# Fitting a nanobody to the aromatic surface of an MmcQ/YjbR protein

Tryptophan and tyrosine pose a double problem for a binder: their broad rings favor nonpolar cover, while their NH and OH groups need hydrogen bonds to a partner or to water. This site, on an MmcQ/YjbR family DNA-binding protein from Chryseobacterium sp., set such rings among charged side chains. All structures and outcomes here came from computation, not from experiment.

Target sequence: MYEFIQKCCLAGKGVEEDYKREWDAVRYLIGGKMFALVGNYKDGRAILSLKHSPEYGIEIKERYPDIIPGYYLNKTHWSSIFIDGNVPESVVKEMISQSYDLVLKSLSKTVQREIMGV

Starting nanobody (VHH): QVQLVESGGGLVQPGRSLRLSCAASGYTVGDVLMAWYRQAPGKQRELVASIDIIGIIRYADSVKGRFTISRDNGKNTVYLQMNSLKPEDTAVYYCNVVFEDYWGQGTQVTVSS

Backbone model:
């Protein structure tokens, strides 16, 4: 699961990976803004935190018990996925892609063009 | 919209105390990992203290025993009490929501005789 998550996050154009040693956490960023966080829940289980619309967040958490409100993050726009849980890889990949796209679109148009090469 | 506003900086003599405040909006300070960083001229920004959602606190070795981070959820504010200040503590101090890189404007602390 970890290798799959890293692969999906790094597949986006312009993605940077950085390690926060103090919290044993890996961030994935585009244009200096985080779209994915791999960290630890309070009980030590690994979580992947991703950004979404408020409406999507409500729907996805109703569907998957292993998706919870974003840990350490804004609960309306972020959710955390237990990496050892039962969320299908196809759903994880879709959520990573959606988070990347949301954060990309939040960047200035100049920065978006620089990243995407248009 | 997230906004962090630091206050409480100033010019003080060595050995004196200051209390920094960080008033937050757009985030509930008890729900996120909050930190104080500092940056001296010509140096990299460094972690000073952090407080997490369950109250676990970390300090940089250089400030342990002298600085105290605390949180008032009712005022949505994080504090840094700085005692026994040294010239080496001179820096701009920043409040930060750690993982999302929300930063305040900074408050200057100058420790000089």
């Amino acid at each position: 699961m970890y290798e799959f998550i890293q692969k999906c996050c790094l597949a986006g154009k312009g993605v940077e990976e950085d390690y926060k040693r103090e919290w044993d956490a890996v961030r994935y960023l585009i244009g200096g803004k985080m779209f994915a966080l791999v960290g630890n829940y309070k009980d030590g289980r690994a979580i992947l935190s991703l950004k979404h619309s408020p409406e999507y967040g409500i729907e996805i958490k109703e569907r998957y018990p292993d998706i919870i409100p974003g840990y350490y993050l804004n609960k309306t726009h972020w959710s955390s996925i237990f990496i050892d849980g039962n969320v299908p890889e196809s759903v994880v990949k879709e959520m990573i892609s959606q988070s990347y796209d949301l954060v990309l679109k939040s960047l200035s148009k100049t920065v978006q063009r620089e990243i995407m090469g248009v | 919209q997230v906004q962090l506003v630091e206050s409480g900086g100033g010019l003080v003599q060595p050995g004196r105390s200051l209390r920094l405040s960080c008033a937050a909006s757009g985030y509930t300070v008890g729900d996120v990992l909050m930190a104080w960083y500092r940056q001296a001229p010509g140096k990299q920004r460094e972690l000073v203290a952090s407080i997490d959602i369950i109250g676990i606190i970390r300090y940089a070795d250089s400030v342990k025993g002298r600085f105290t981070i605390s949180r008032d959820n009712g005022k949505n504010t994080v504090y840094l009490q700085m005692n026994s200040l040294k010239p080496e503590d001179t820096a701009v101090y920043y409040c930060n929501v750690v993982f999302e890189d929300y930063w305040g404007q900074g408050t200057q602390v100058t420790v000089s005789s």

Residues are numbered sequentially along each chain, not by an antibody scheme. Every substitution was made in the binder, and each variant was compared with its parent, the best design up to that point.

## CDR3 and its neighbors around the target's W23

The first variant was F99→I in CDR3. The phenylalanine lay against the target's K20, W23, A25, M34, L37 and Y72, and its backbone hydrogen-bonded to target R27. The substitution was computed to be unfavorable, and the complex could not be modelled reliably. A short, branched side chain probably could not span what the ring had.

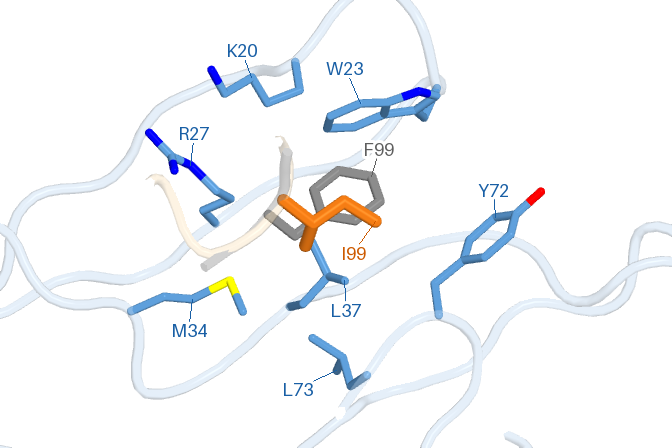
F99→I near target W23, M34, L37 and Y72, with the old side chain in gray, the new one in orange and target residues in blue. Only one of the repeated predictions is pictured each time, with dashes for its possible hydrogen bonds; the text counts only contacts that most of the models share.

D31→G/L33→F altered CDR1, where D31 grazed the target's Y72, L73 and K75, and L33 rested on its W23 and Y72. This variant was predicted to bind more weakly. Its placement was uncertain, and either added bulk or a more flexible loop might have been responsible.

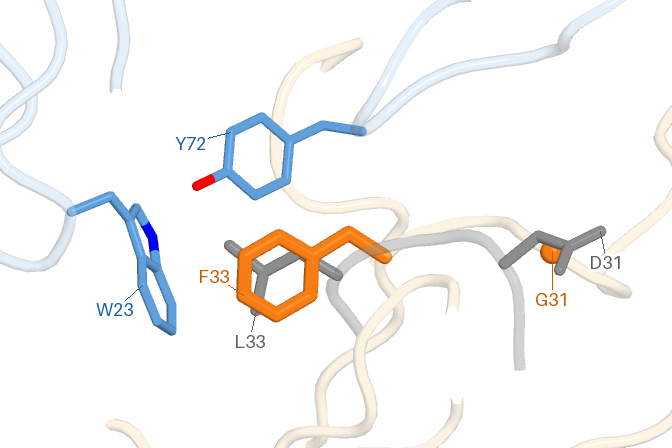
D31→G/L33→F with target W23 and Y72.

In L33→F/V98→F/D101→W, three positions became aromatic. L33 and V98 had both touched target W23, and D101 had formed a salt bridge with target R27. The combination was computed to be unfavorable. No dependable binding mode emerged; crowding and loss of the charge pair were both plausible causes.

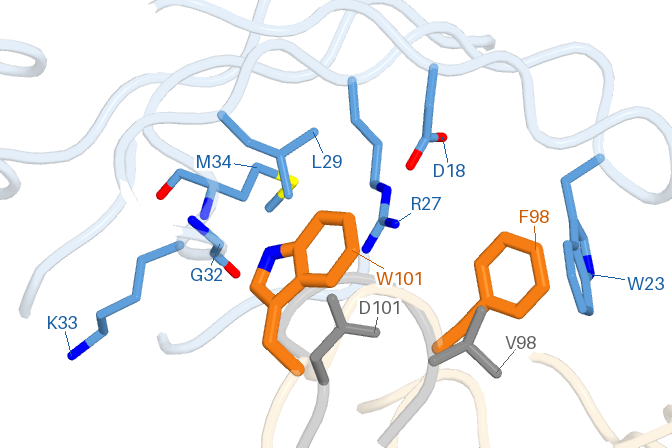
V98→F/D101→W, laid onto the parent's pose, near target W23, R27 and M34.

D31→M/I53→W/D101→G replaced the lightly engaged D31, the CDR2 isoleucine against target Y71, and the partner of target R27. Weaker binding was predicted, with no trustworthy geometry. Glycine could not keep the salt bridge, though its effect was inseparable from the others.

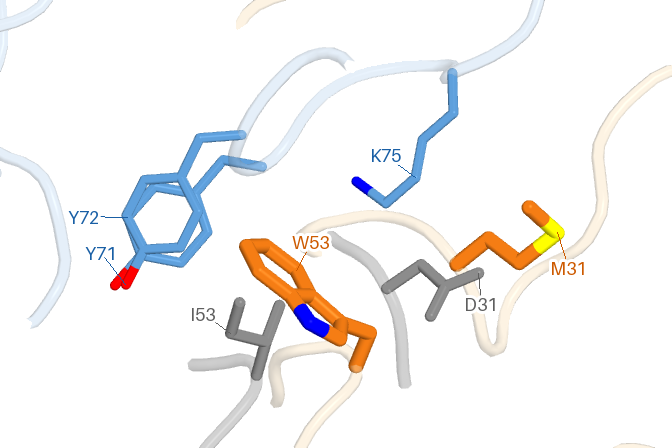
D31→M/I53→W beside target Y71, Y72 and K75.

Next came Y27→W/L33→Q/D101→Y. The binder's Y27 had no lasting target contact, whereas L33 covered two rings and D101 held the salt bridge. The set was computed to be unfavorable and left the docking unresolved. A polar group at 33 or the missing charge at 101 could each have contributed.

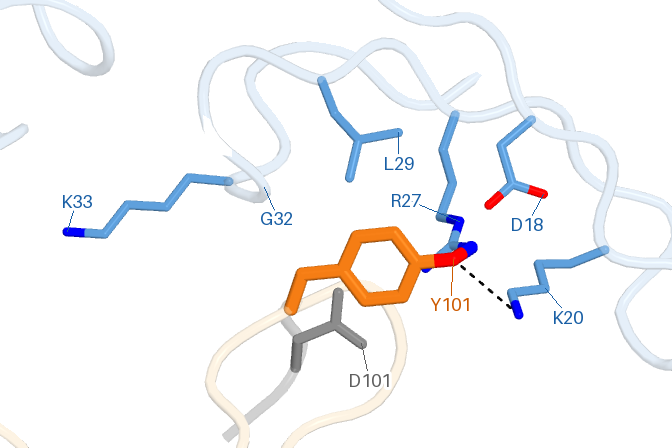
D101→Y near target D18, K20 and R27.

L33→S/S50→K changed two residues that touched target W23, one in CDR1 and one in CDR2. The variant was predicted to bind more weakly, and its position was poorly defined. It may have suffered from removing nonpolar cover while bringing a long, charged side chain to the same ring.

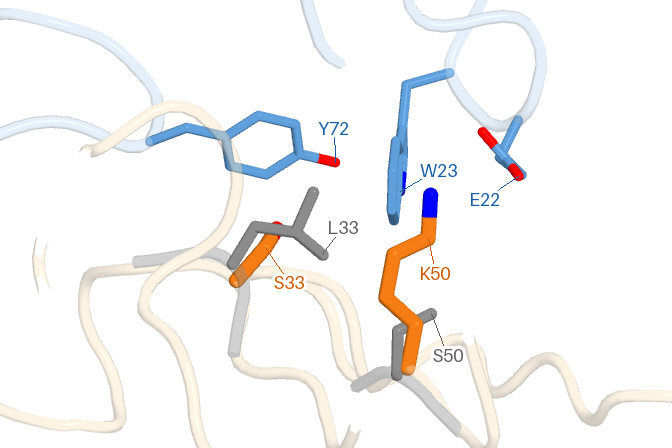
L33→S/S50→K, laid onto the parent's pose, with target E22, W23 and Y72.

## The target's L73 and the adjoining nonpolar patch

D31→M/E100→D revisited the peripheral D31 and shortened a CDR3 glutamate that touched target L73 and W78 and hydrogen-bonded to the latter. Predicted binding was essentially unchanged. D100 made no steady contact, but M31 formed a backbone-to-backbone hydrogen bond with target N74. The binder's Y37 also gained a hydrogen bond to target W23, and its I53 reached target K75. Gains and losses may have cancelled, and the parent was retained.

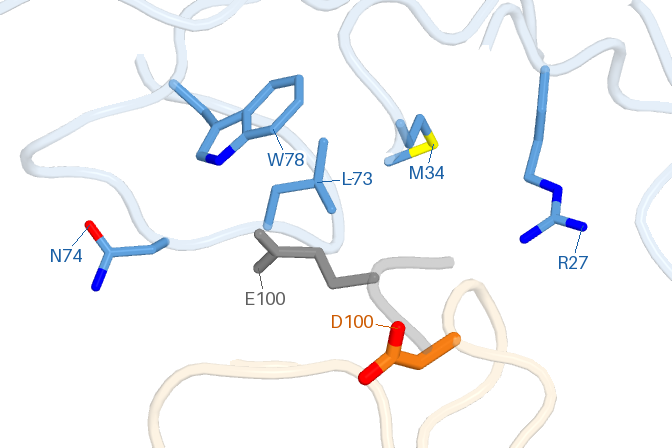
E100→D near target L73, N74 and W78.

F99→Q put an amide in place of the ring that contacted the target's W23, M34 and L37. It was computed to be unfavorable, with no reliable arrangement of the two proteins. Glutamine presumably offered too little nonpolar surface.

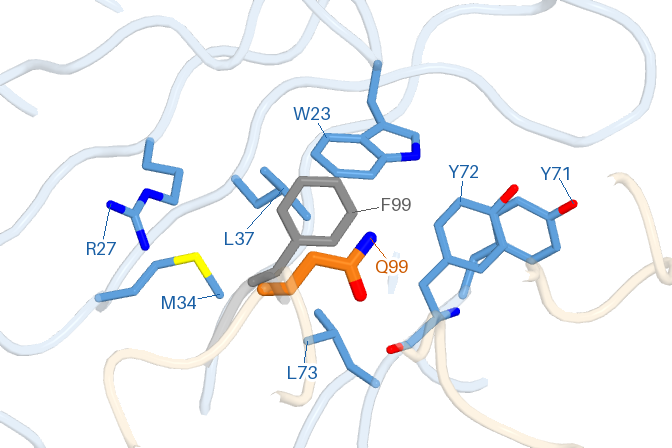
F99→Q, laid onto the parent's pose, among target W23, M34, L37 and Y72.

F99→L exchanged the same ring for an aliphatic side chain. The variant was predicted to bind more weakly and could not be placed with confidence. Together with isoleucine, this suggested that hydrophobicity was insufficient without the ring's size and flat shape.

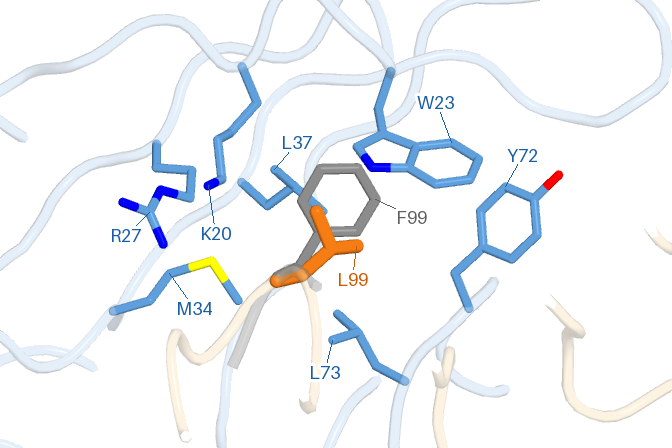
F99→L among target W23, M34, L37 and Y72.

V32→M lengthened a CDR1 residue lying against target Y72 and L73. The change was computed to be about neutral and was not kept. Methionine only brushed Y72, so the valine's contacts apparently contributed little.

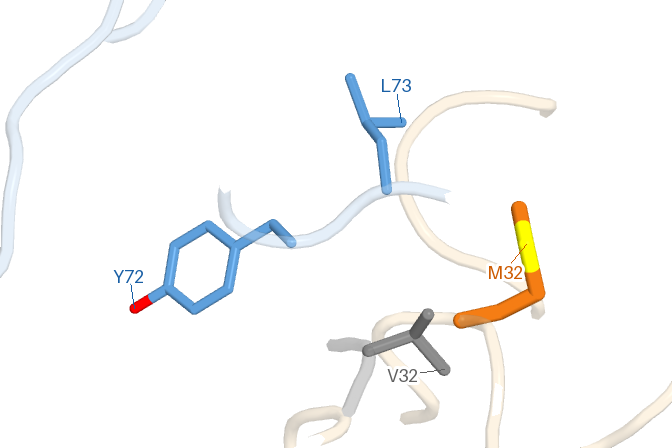
V32→M beside target Y72 and L73.

G26→N/F99→S paired a change at a CDR1 glycine without steady target contact with removal of the widely engaged CDR3 ring. The pair was computed to be unfavorable and yielded no credible complex. Loss of the ring was the likelier cause given the other variants at 99, although N26 was never tested alone.

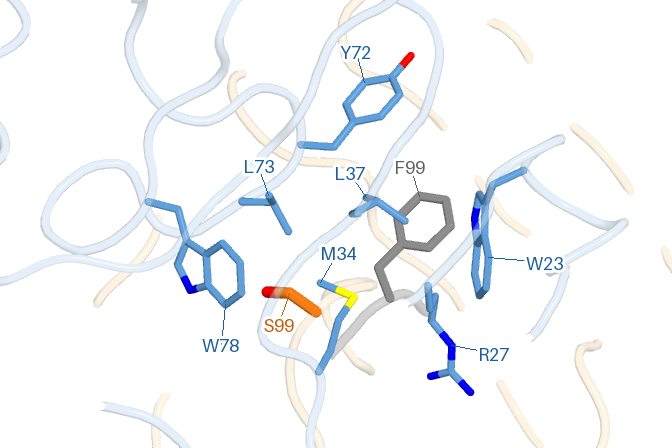
F99→S near target W23, M34, L37 and Y72.

## CDR2 and CDR1 along the target's loops

R58→L replaced a CDR2 arginine that lay against target E22 and W23 and hydrogen-bonded to the backbone of E22. The variant was predicted to bind more tightly and became the parent. Leucine gave up the hydrogen bond but kept contact with W23, while the binder's D31 settled against target K75. A compact nonpolar group probably covered the indole without the cost of partly burying a charge.

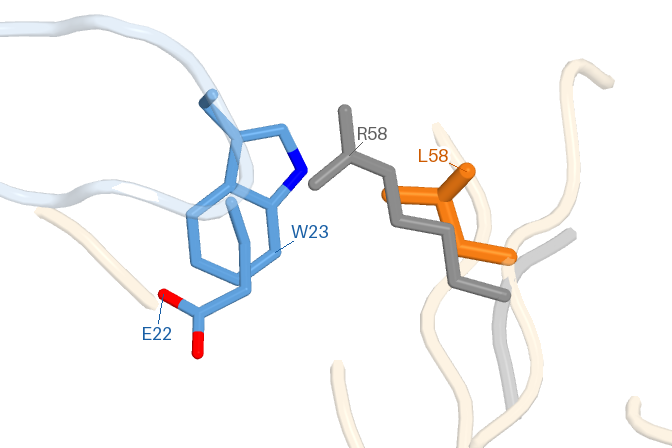
R58→L beside target E22 and W23.

V32→S/I53→P changed the valine against target Y72 and L73 and the isoleucine, which by then touched target Y71 and Y72. The pair was computed to be favorable and was carried forward. S32 barely reached Y72, while P53 kept both tyrosine contacts. The binder's S50 gained a hydrogen bond to target W23, and its D52 lost both its hydrogen bond and its packing with Y72. Proline may have stiffened CDR2 in a useful shape, but neither substitution was isolated.

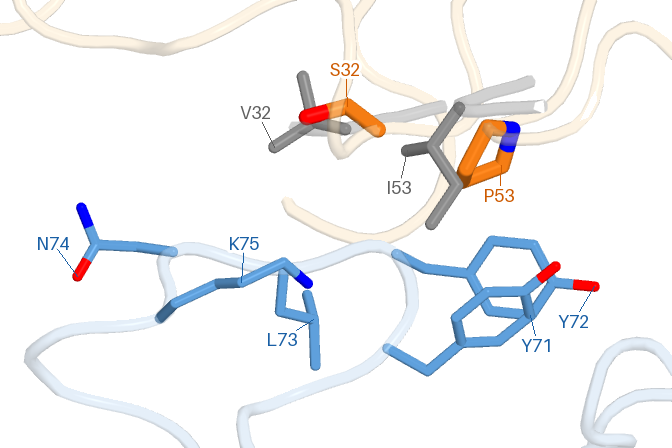
V32→S/I53→P along target Y71, Y72 and L73.

I56→R introduced a charge at a CDR2 position with no persistent target contact. Much tighter binding was predicted, and this became the parent. The arginine only skimmed target K42, while the binder's Y27 gained a hydrogen bond to the backbone of target Y72. These modest changes did not explain so large an effect.

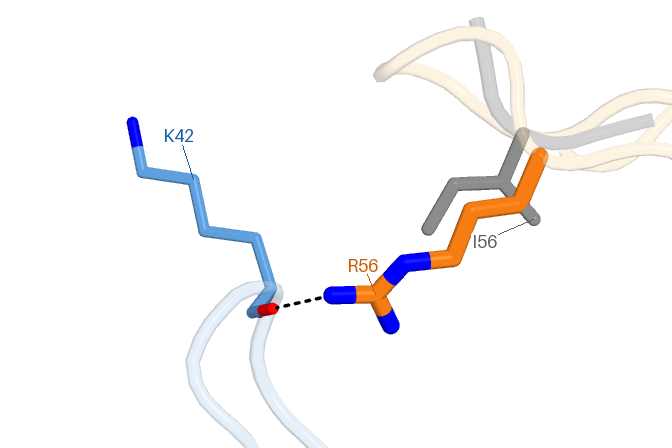
I56→R near target K42.

S50→W enlarged the serine that touched and hydrogen-bonded to target W23. This variant was predicted to bind far more weakly. W50 still contacted W23 but made no hydrogen bond to it. The binder's P53 left target Y71 and its Y27 lost the bond to Y72, although R56 gained hydrogen bonds to both tyrosines and F99 gained contact with W23. The bulky indole probably shifted the interface where serine had fitted closely.

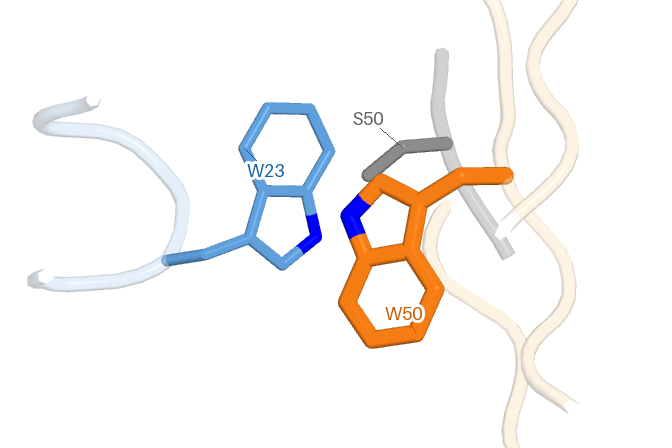
S50→W against target W23.

T28→I/D31→E/I54→E involved a CDR1 threonine without steady contact, the aspartate against target K75, and a CDR2 isoleucine against target K42. The combination was computed to be favorable and was adopted. I28 remained uninvolved, E31 stayed on K75, and E54 stayed on K42 while hydrogen-bonding to target Y71. The binder's R56 also bonded to Y71 and its F99 gained contact with W23, while its Y27 lost the bond to Y72. Acidic groups near lysines and new partners for Y71 plausibly helped, though no single substitution could be credited.

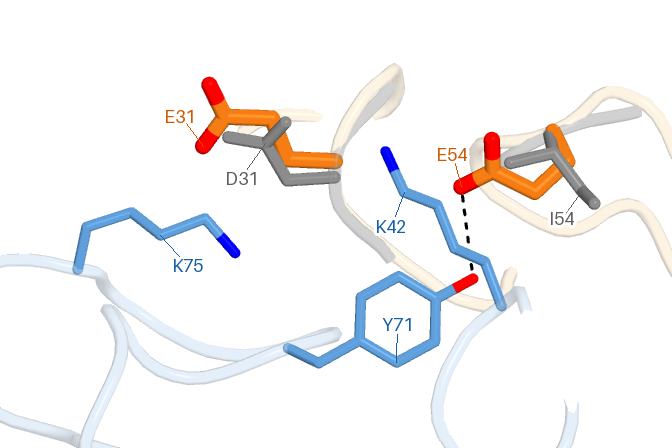
D31→E/I54→E with target K42, Y71 and K75.

L33→H changed only the leucine resting on target W23 and Y72. It was computed to be strongly unfavorable. Histidine touched both rings, yet the binder lost the hydrogen bonds from S50 to W23 and from R56 to Y71, along with E100's contact with W78. A rigid, polar ring seemingly fitted less well than leucine and disturbed the surrounding interface.

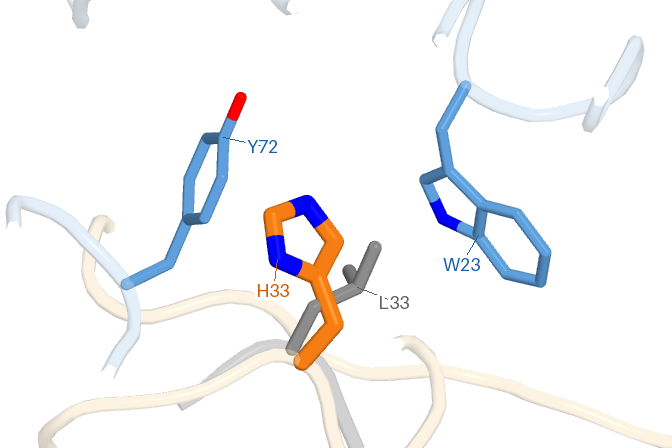
L33→H against target W23 and Y72.

## What the site asked of a binder

The best design carried T28→I/D31→E/V32→S/I53→P/I54→E/I56→R/R58→L. It was predicted to bind far more tightly than the starting nanobody, with a confidently modelled interface.

Final sequence: QVQLVESGGGLVQPGRSLRLSCAASGYIVGESLMAWYRQAPGKQRELVASIDPEGRILYADSVKGRFTISRDNGKNTVYLQMNSLKPEDTAVYYCNVVFEDYWGQGTQVTVSS

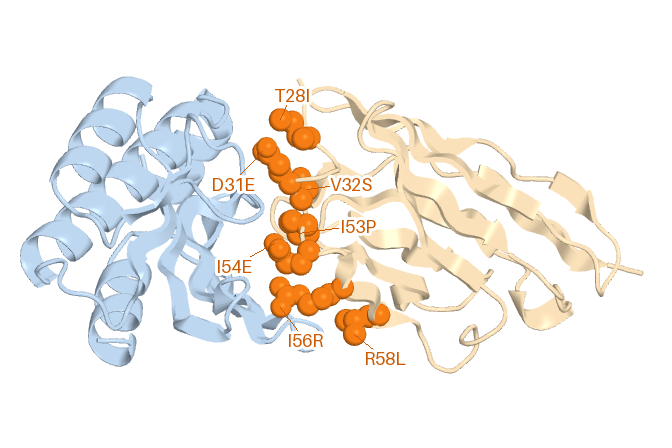
The final complex, with the target in pale blue, the binder in pale orange and side chains that differ from the start as orange spheres.

The predictions favored a largely nonpolar center. The binder's F99 spanned the target's patch around W23, M34, L37 and Y72, and no replacement tried matched it. Binder residues L33, L47, L58 and V98 surrounded target W23, with the small S50 supplying a hydrogen bond.

Around that center, the models favored polar and charged groups. The binder's E54 and R56 hydrogen-bonded to target Y71, and R56 also to the backbone of target K42, while P53 lay on the two tyrosines and E31 met target K75. D101 kept its salt bridge to target R27; every variant lacking it fared worse, though all carried other changes. Positions 32 and 100 appeared more forgiving.

The changes to avoid, by these predictions, were a smaller or nonaromatic residue at 99, bulk at 50, a polar or aromatic replacement for L33, and a return to arginine at 58.